Side-chain requirements of a minibinder against a pyridoxamine 5'-phosphate oxidase N-terminal domain-containing protein

An arginine that follows two glycines in a loop is the most distinctive residue of the site studied here. The target, a pyridoxamine 5'-phosphate oxidase N-terminal domain-containing protein, also presents aromatic and aliphatic side chains on neighbouring strands and loops. All structures and outcomes below were computational predictions, and none was measured experimentally.

Target sequence: MKEELRARARAVIDGNLYMVLATVGPDGAPWASPVFYATEDGRDFYWMSSPEVTHSRNVAHEPRVSIVLHDSTAKVGTAAPLALYLSARAEELDGDGIPEALRVYPGDPSRGGRPPAPEAVRAPGKWRMYRARVTEYSVICPRDGGPCAEHGLDHEHRTTLEL

Starting binder, 82 residues: SKKPSFDPPYLFENPKEIVEVLLELAREKGDEALLAAAKNLKKLVDADPESEEAEDLLMLIMSYVAGNPEKLERFAELVAER

Predicted complex (target, then binder):
Amino acid sequence: MKEELRARARAVIDGNLYMVLATVGPDGAPWASPVFYATEDGRDFYWMSSPEVTHSRNVAHEPRVSIVLHDSTAKVGTAAPLALYLSARAEELDGDGIPEALRVYPGDPSRGGRPPAPEAVRAPGKWRMYRARVTEYSVICPRDGGPCAEHGLDHEHRTTLEL
Amino acid sequence: SKKPSFDPPYLFENPKEIVEVLLELAREKGDEALLAAAKNLKKLVDADPESEEAEDLLMLIMSYVAGNPEKLERFAELVAER
Repeated sequence: MKEELRARARAVIDGNLYMVLATVGPDGAPWASPVFYATEDGRDFYWMSSPEVTHSRNVAHEPRVSIVLHDSTAKVGTAAPLALYLSARAEELDGDGIPEALRVYPGDPSRGGRPPAPEAVRAPGKWRMYRARVTEYSVICPRDGGPCAEHGLDHEHRTTLEL
Repeated sequence: SKKPSFDPPYLFENPKEIVEVLLELAREKGDEALLAAAKNLKKLVDADPESEEAEDLLMLIMSYVAGNPEKLERFAELVAER
């Protein structure tokens, strides 16, 4: 069960090009943004964005973020889990963080991303590299949406997973 | 020849072309949700191709397309044909 869930979670990470990044602004308002990501270890997730867009400004204010990866290729009625939830800390990269990010981003060439020139992802370039470092993974508990005696709950819930 | 690219710089450098590809893909696949989204994207791009709203919608649409391997492959072919 847990090893099967880990394999499914890795497949969700490997099978997507975009993730939904949830950030929080100075007023506490939530913001959701799809970003094109790359990761080699499923722990550090990299993406490229302008530092002036809302989710980048939010990360600069509050580094705690939430991420959802959803397997949108699954047909309705397919067995769960179809989503992976990540708690992470995100930051804009500078200095030595940029070459480290570019070793991973944009991932395998088959994903269709183009590696940026390093000067394009630092001032005065338009773009920056970002990293979210995952602190917790979770999935929907593999229960059939009914009561879960194993976790003492009478409803659907998320359960943590170690990758 | 054109190489398809799904990363922000390529998509944001060619927004009018990408809109037309998305409209064609939606019609070809009979995908009414994609068609409606692509029409909304066209309005935003026509008004201001560099607006954050246009970029957000484009990324959302590409996330949807990328979630369907058949549609993603066809998107790439349509880009390459242009």

Each candidate carried one substitution in the binder and was compared with the parent sequence, the best design up to that point.

1. Pro8Asn replaced a first-helix proline that lightly touched target Phe36, Met48 and Tyr105. What it produced was much weaker predicted binding. No reliable bound arrangement emerged, possibly because the rigid, nonpolar ring had both shaped the helix start and suited its hydrophobic neighbours.

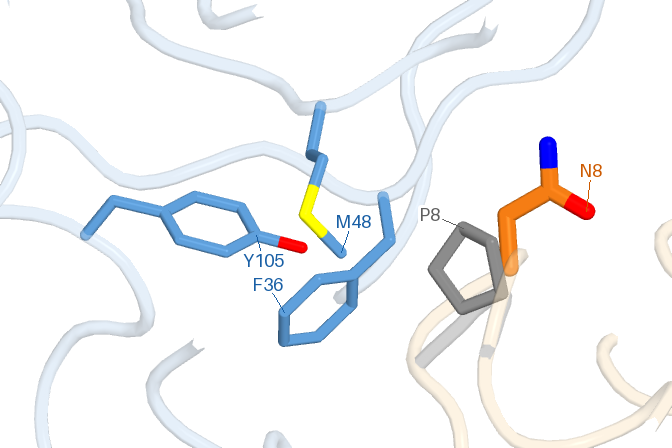
Pro8Asn near target Phe36, Met48 and Tyr105, with the old side chain gray, the new one orange and target residues blue. Throughout, dashed lines are the polar contacts of just the one model drawn; the text follows the consensus of the predictions, so the two can differ.

2. Leu72Asp altered a fifth-helix residue that grazed target Leu17. The variant was predicted to bind far less tightly than the parent sequence. Its placement was uncertain, and a short carboxylate may have been a poor neighbour for leucine.

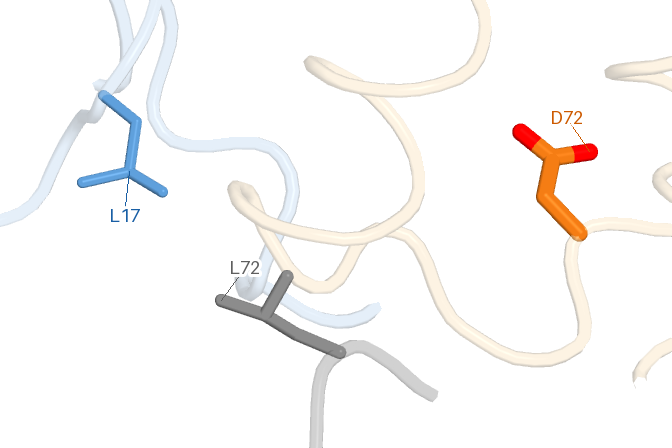
Leu72Asp beside target Leu17.

3. Asn68Phe changed a loop residue in marginal contact with target Ser72 and Thr73. With it in place, the binder roughly matched the parent sequence in predicted affinity and was not retained. The ring only brushed Thr73, apparently finding little surface to cover.

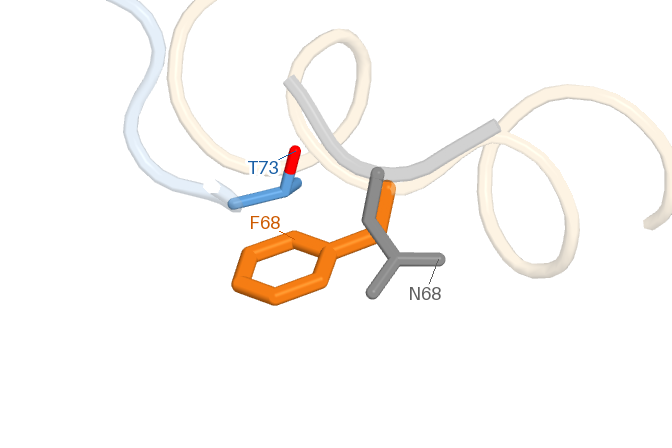
Asn68Phe beside target Thr73.

4. Ser5Val removed a loop hydroxyl that hydrogen-bonded to the backbone of target Gly112. The computed outcome was positive for binding, and this candidate became the parent sequence. Val5 bonded to Gly112 through its own backbone, perhaps because a β-branched residue favors an extended chain suited to such pairing.

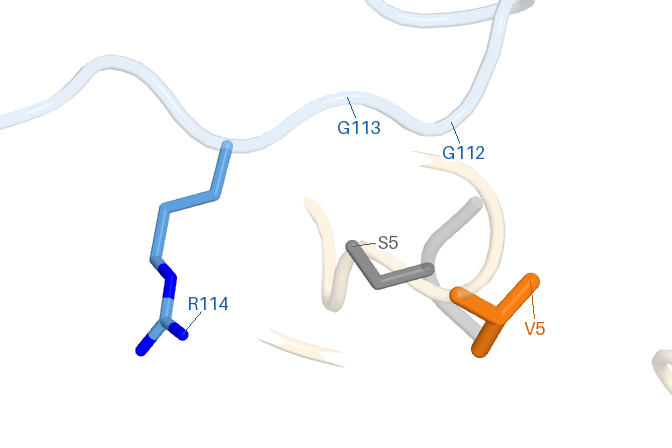
Ser5Val with target Gly112, Gly113 and Arg114.

5. Glu13Gln neutralized a first-helix residue that formed a salt bridge with target Arg114. Engineered into the parent sequence, it greatly loosened predicted binding. No dependable complex was obtained, and since glutamine nearly preserves the shape of glutamate, the missing charge was the likely cause.

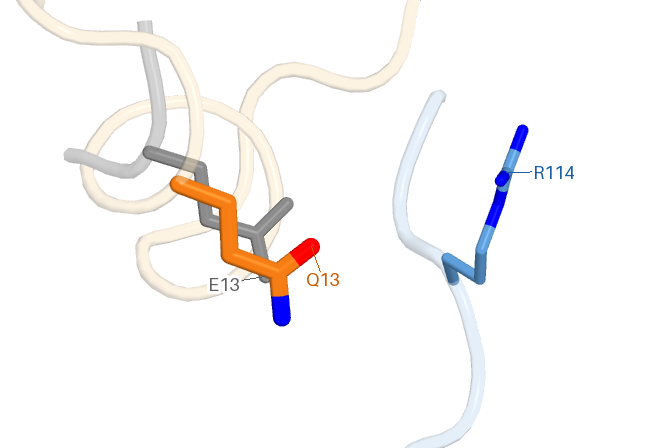
Glu13Gln beside target Arg114.

6. Glu13Tyr put an aromatic residue in place of the same partner of target Arg114. Introducing it sharply decreased predicted affinity. The binder had no well-defined position, suggesting that a ring, although capable of stacking against arginine, could not replace the ion pair.

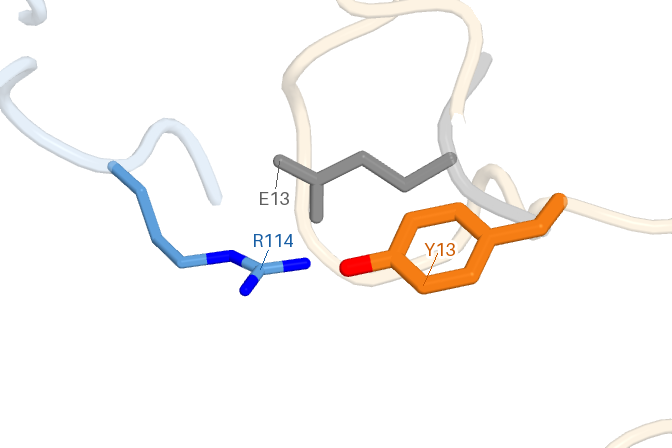
Glu13Tyr beside target Arg114.

7. Leu11Phe enlarged a first-helix residue that made only glancing contact with target Tyr18. The result was much weaker modelled binding. The complex could not be modelled with confidence; the ring may have crowded the binder's own packing.

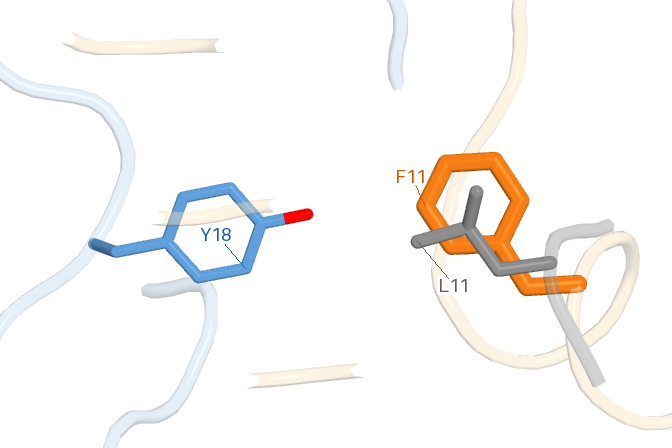
Leu11Phe near target Tyr18.

8. Leu72Lys returned to the leucine that grazed target Leu17. This variant was predicted to bind more tightly than the parent sequence and succeeded it, keeping Val5. Lys72 touched Leu17 just as lightly, so contacts did not explain the gain. Given the aspartate result, a positive charge may have suited this acidic binder, while lysine's methylenes preserved some nonpolar surface.

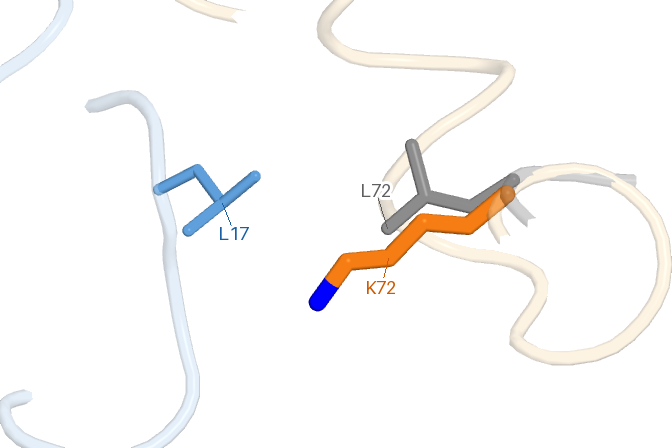
Leu72Lys beside target Leu17.

9. Phe12Leu removed a first-helix ring that rested against target Trp127. With leucine in place, the binder underperformed the parent sequence in predicted affinity. Leu12 still met Trp127, but binder Asp7 lost its hydrogen bond to the Arg114 backbone, and binder Met59 lost contact with target Val35. The smaller side chain probably allowed the binder to shift.

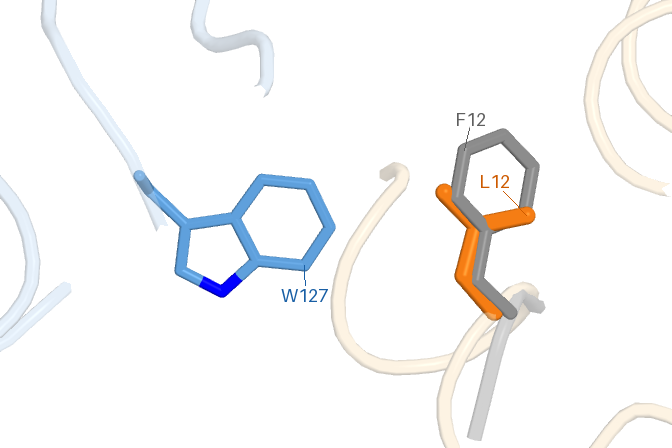
Phe12Leu against target Trp127.

10. Phe6Glu replaced a loop residue that lay against target Leu17, Phe36 and Gly112, its backbone hydrogen-bonding to Tyr18 and Gly112. The computed outcome was strongly negative for binding. No trustworthy pose remained, presumably because a charge had displaced a hydrophobic anchor that held those backbone bonds in register.

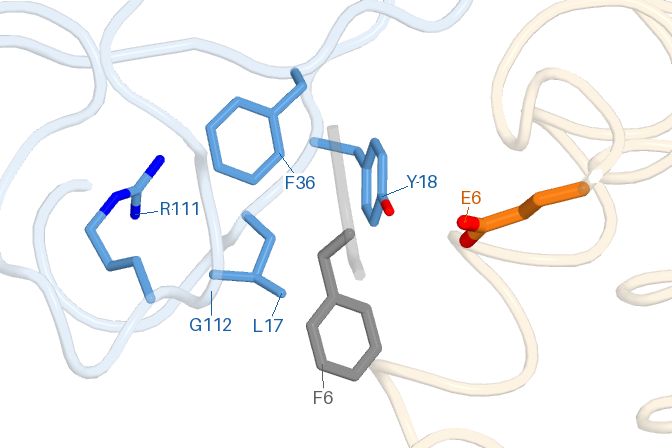
Phe6Glu among target Leu17, Tyr18, Phe36, Arg111 and Gly112.

11. Glu13Leu exchanged the carboxylate paired with target Arg114 for a hydrocarbon. In the parent sequence, it severely loosened predicted binding. The binder again lacked a reliable placement. Amide, aromatic and aliphatic replacements had thus fared alike, pointing to their shared lack of negative charge.

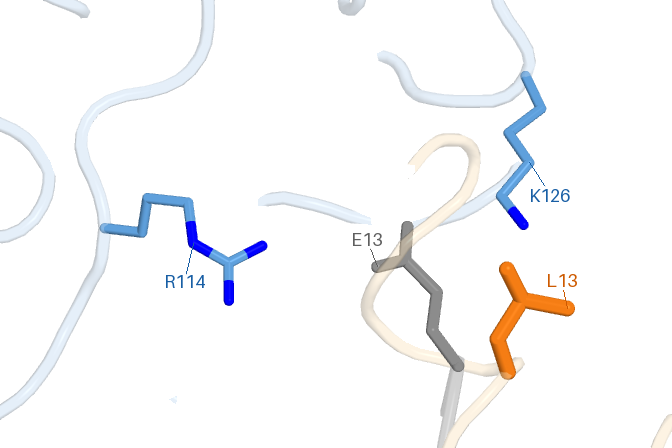
Glu13Leu with target Arg114 and Lys126.

12. Lys2Gln altered a residue near the amino terminus that had no persistent target contact. Introducing it left predicted affinity essentially unchanged, and the parent sequence was kept. Gln2 was equally detached, consistent with a position outside the interface.

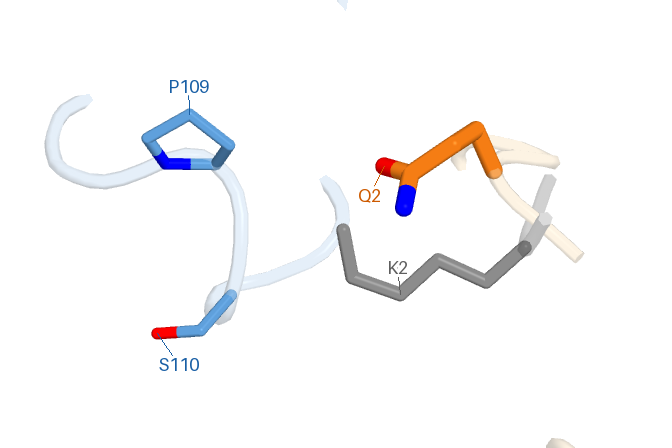
Lys2Gln with target Pro109 and Ser110.

13. Ala66Pro changed a fourth-helix residue nestled against target Leu17 and Tyr18. It produced far weaker predicted binding. No convincing complex formed in the model; proline, which lacks an amide hydrogen, probably distorted the helix where it met the target.

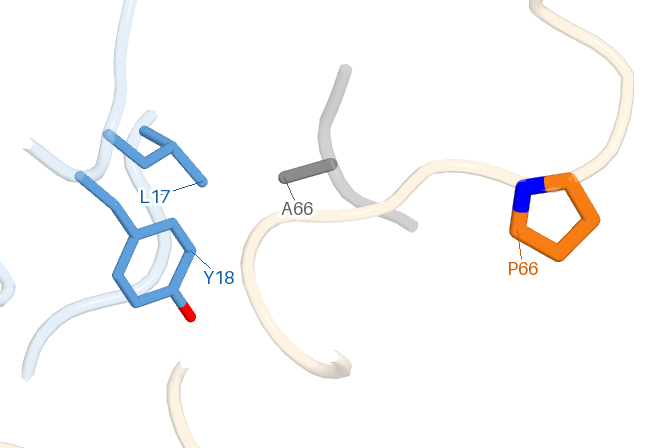
Ala66Pro against target Leu17 and Tyr18.

14. Glu52Met replaced a fourth-helix residue that contacted target Val53 and Thr54 and hydrogen-bonded to the threonine's side chain and backbone. The variant was predicted to bind much less tightly than the parent sequence. Met52 kept only the Val53 contact. Binder Ser63 gained contact with target Pro34, but Asp7 no longer lay against Arg114 and the Glu13 salt bridge disappeared. Losing the polar tether may have tilted the whole binder.

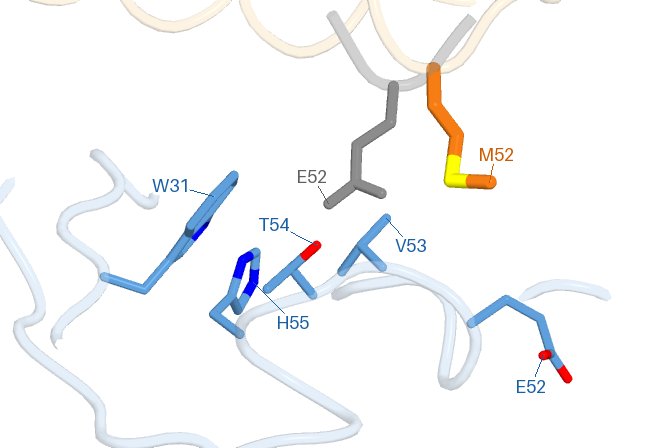
Binder substitution Glu52Met with target Trp31, Glu52, Val53, Thr54 and His55.

15. Leu11Ile swapped the leucine skirting target Tyr18 for its isomer. With it in place, the binder fell far short of the parent sequence in predicted affinity. Ile11 still grazed Tyr18, so contacts offered no explanation. Together with the phenylalanine result, this suggested a need for leucine's particular shape.

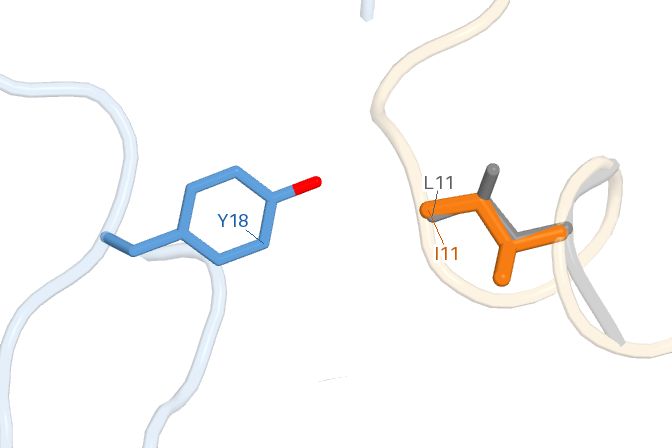
Leu11Ile near target Tyr18.

16. Glu52Asp shortened the side chain that engaged target Val53 and Thr54. The computed effect on binding was strongly negative. Asp52 kept a hydrogen bond to Thr54 but lost the backbone bond and the packing against both residues. Considered alongside methionine, this implied that both reach and a polar tip were needed.

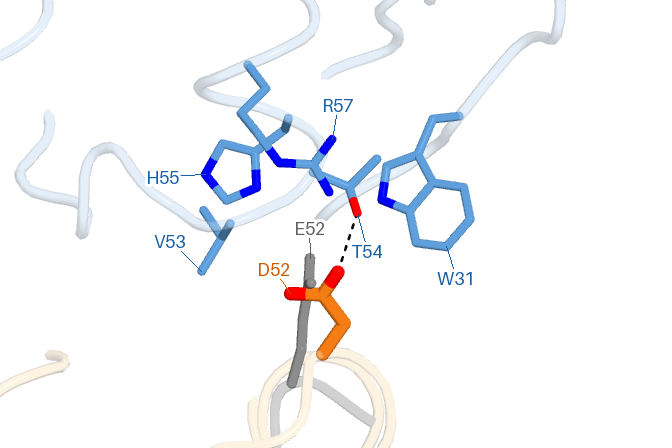
Glu52Asp with target Trp31, Val53, Thr54, His55 and Arg57.

17. Tyr10Glu changed a first-helix residue in slight contact with target Arg114. Engineered into the parent sequence, it roughly preserved predicted binding and was not carried forward. Glu10 lay against Arg114 and formed a salt bridge, while binder Gly67 gained a backbone hydrogen bond to target Ser72, and binder Pro69 met Thr73. However, Glu13 lost its salt bridge and Asp7 its packing on Arg114, so the arginine seemed merely to have changed partners.

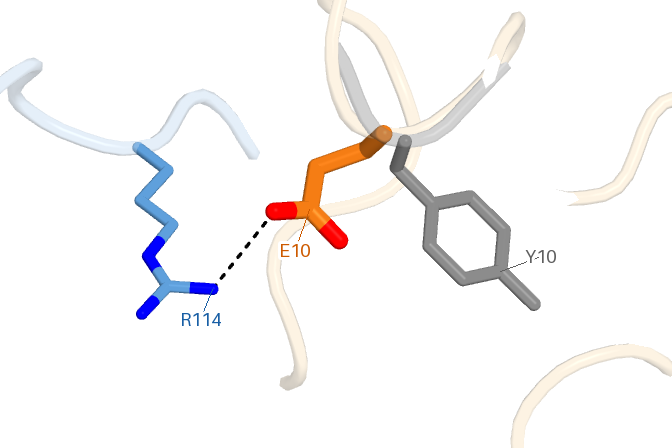
Tyr10Glu beside target Arg114.

18. Pro9Asp replaced a first-helix proline that rested on target Met48 and Trp127. Introducing it increased predicted affinity, and the candidate became the parent sequence. Asp9 gave up Met48 but stayed against Trp127, hydrogen-bonded to it, and engaged Arg114 through a salt bridge and a backbone hydrogen bond. Binder Tyr10 also settled against Arg114. Because the Glu13 salt bridge survived, this carboxylate probably added to the existing network.

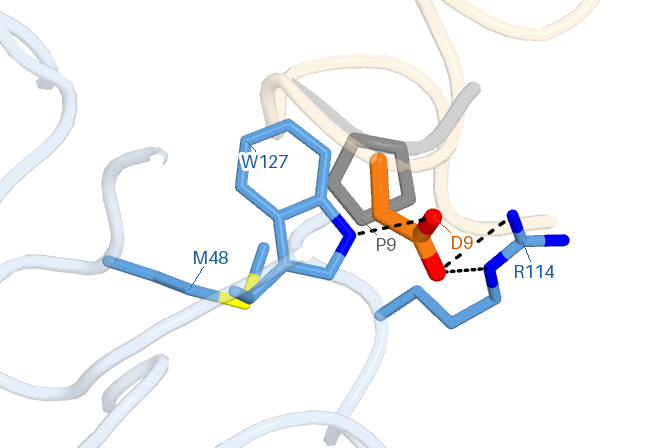
Pro9Asp with target Met48, Arg114 and Trp127.

The best design overall was Ser5Val/Pro9Asp/Leu72Lys, which had a confidently modelled interface and was predicted to bind far better than the starting binder.

Final sequence: SKKPVFDPDYLFENPKEIVEVLLELAREKGDEALLAAAKNLKKLVDADPESEEAEDLLMLIMSYVAGNPEKKERFAELVAER

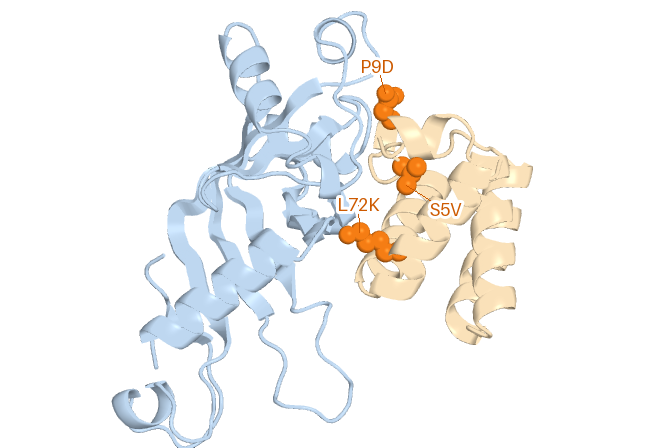
The final complex, with the target pale blue, the binder pale orange and side chains that differ from the start as orange spheres.

The predictions favored a binder that surrounds target Arg114 with complementary groups: Asp9 and Glu13 forming salt bridges, and Asp7 bonding to its backbone. They also favored aromatic residues at binder position 6, against target Leu17 and Phe36, and at position 12, against Trp127. Valine at position 5 suited backbone pairing with target Gly112, and a full-length glutamate at position 52 suited Thr54. Pro8, Leu11 and Ala66 were best retained, and lysine was preferred at position 72. Binder Met59, Leu60, Met62 and Ser63 covered the target surface around Tyr18 and Pro34, although they were never varied.

The predictions disfavored uncharged residues at position 13, acidic residues at 6 or 72, a shorter or nonpolar side chain at 52, and proline at 66. The substitutions at positions 2 and 68 made little difference, whereas light contact at 8, 11 and 72 did not mean that those positions were free to change.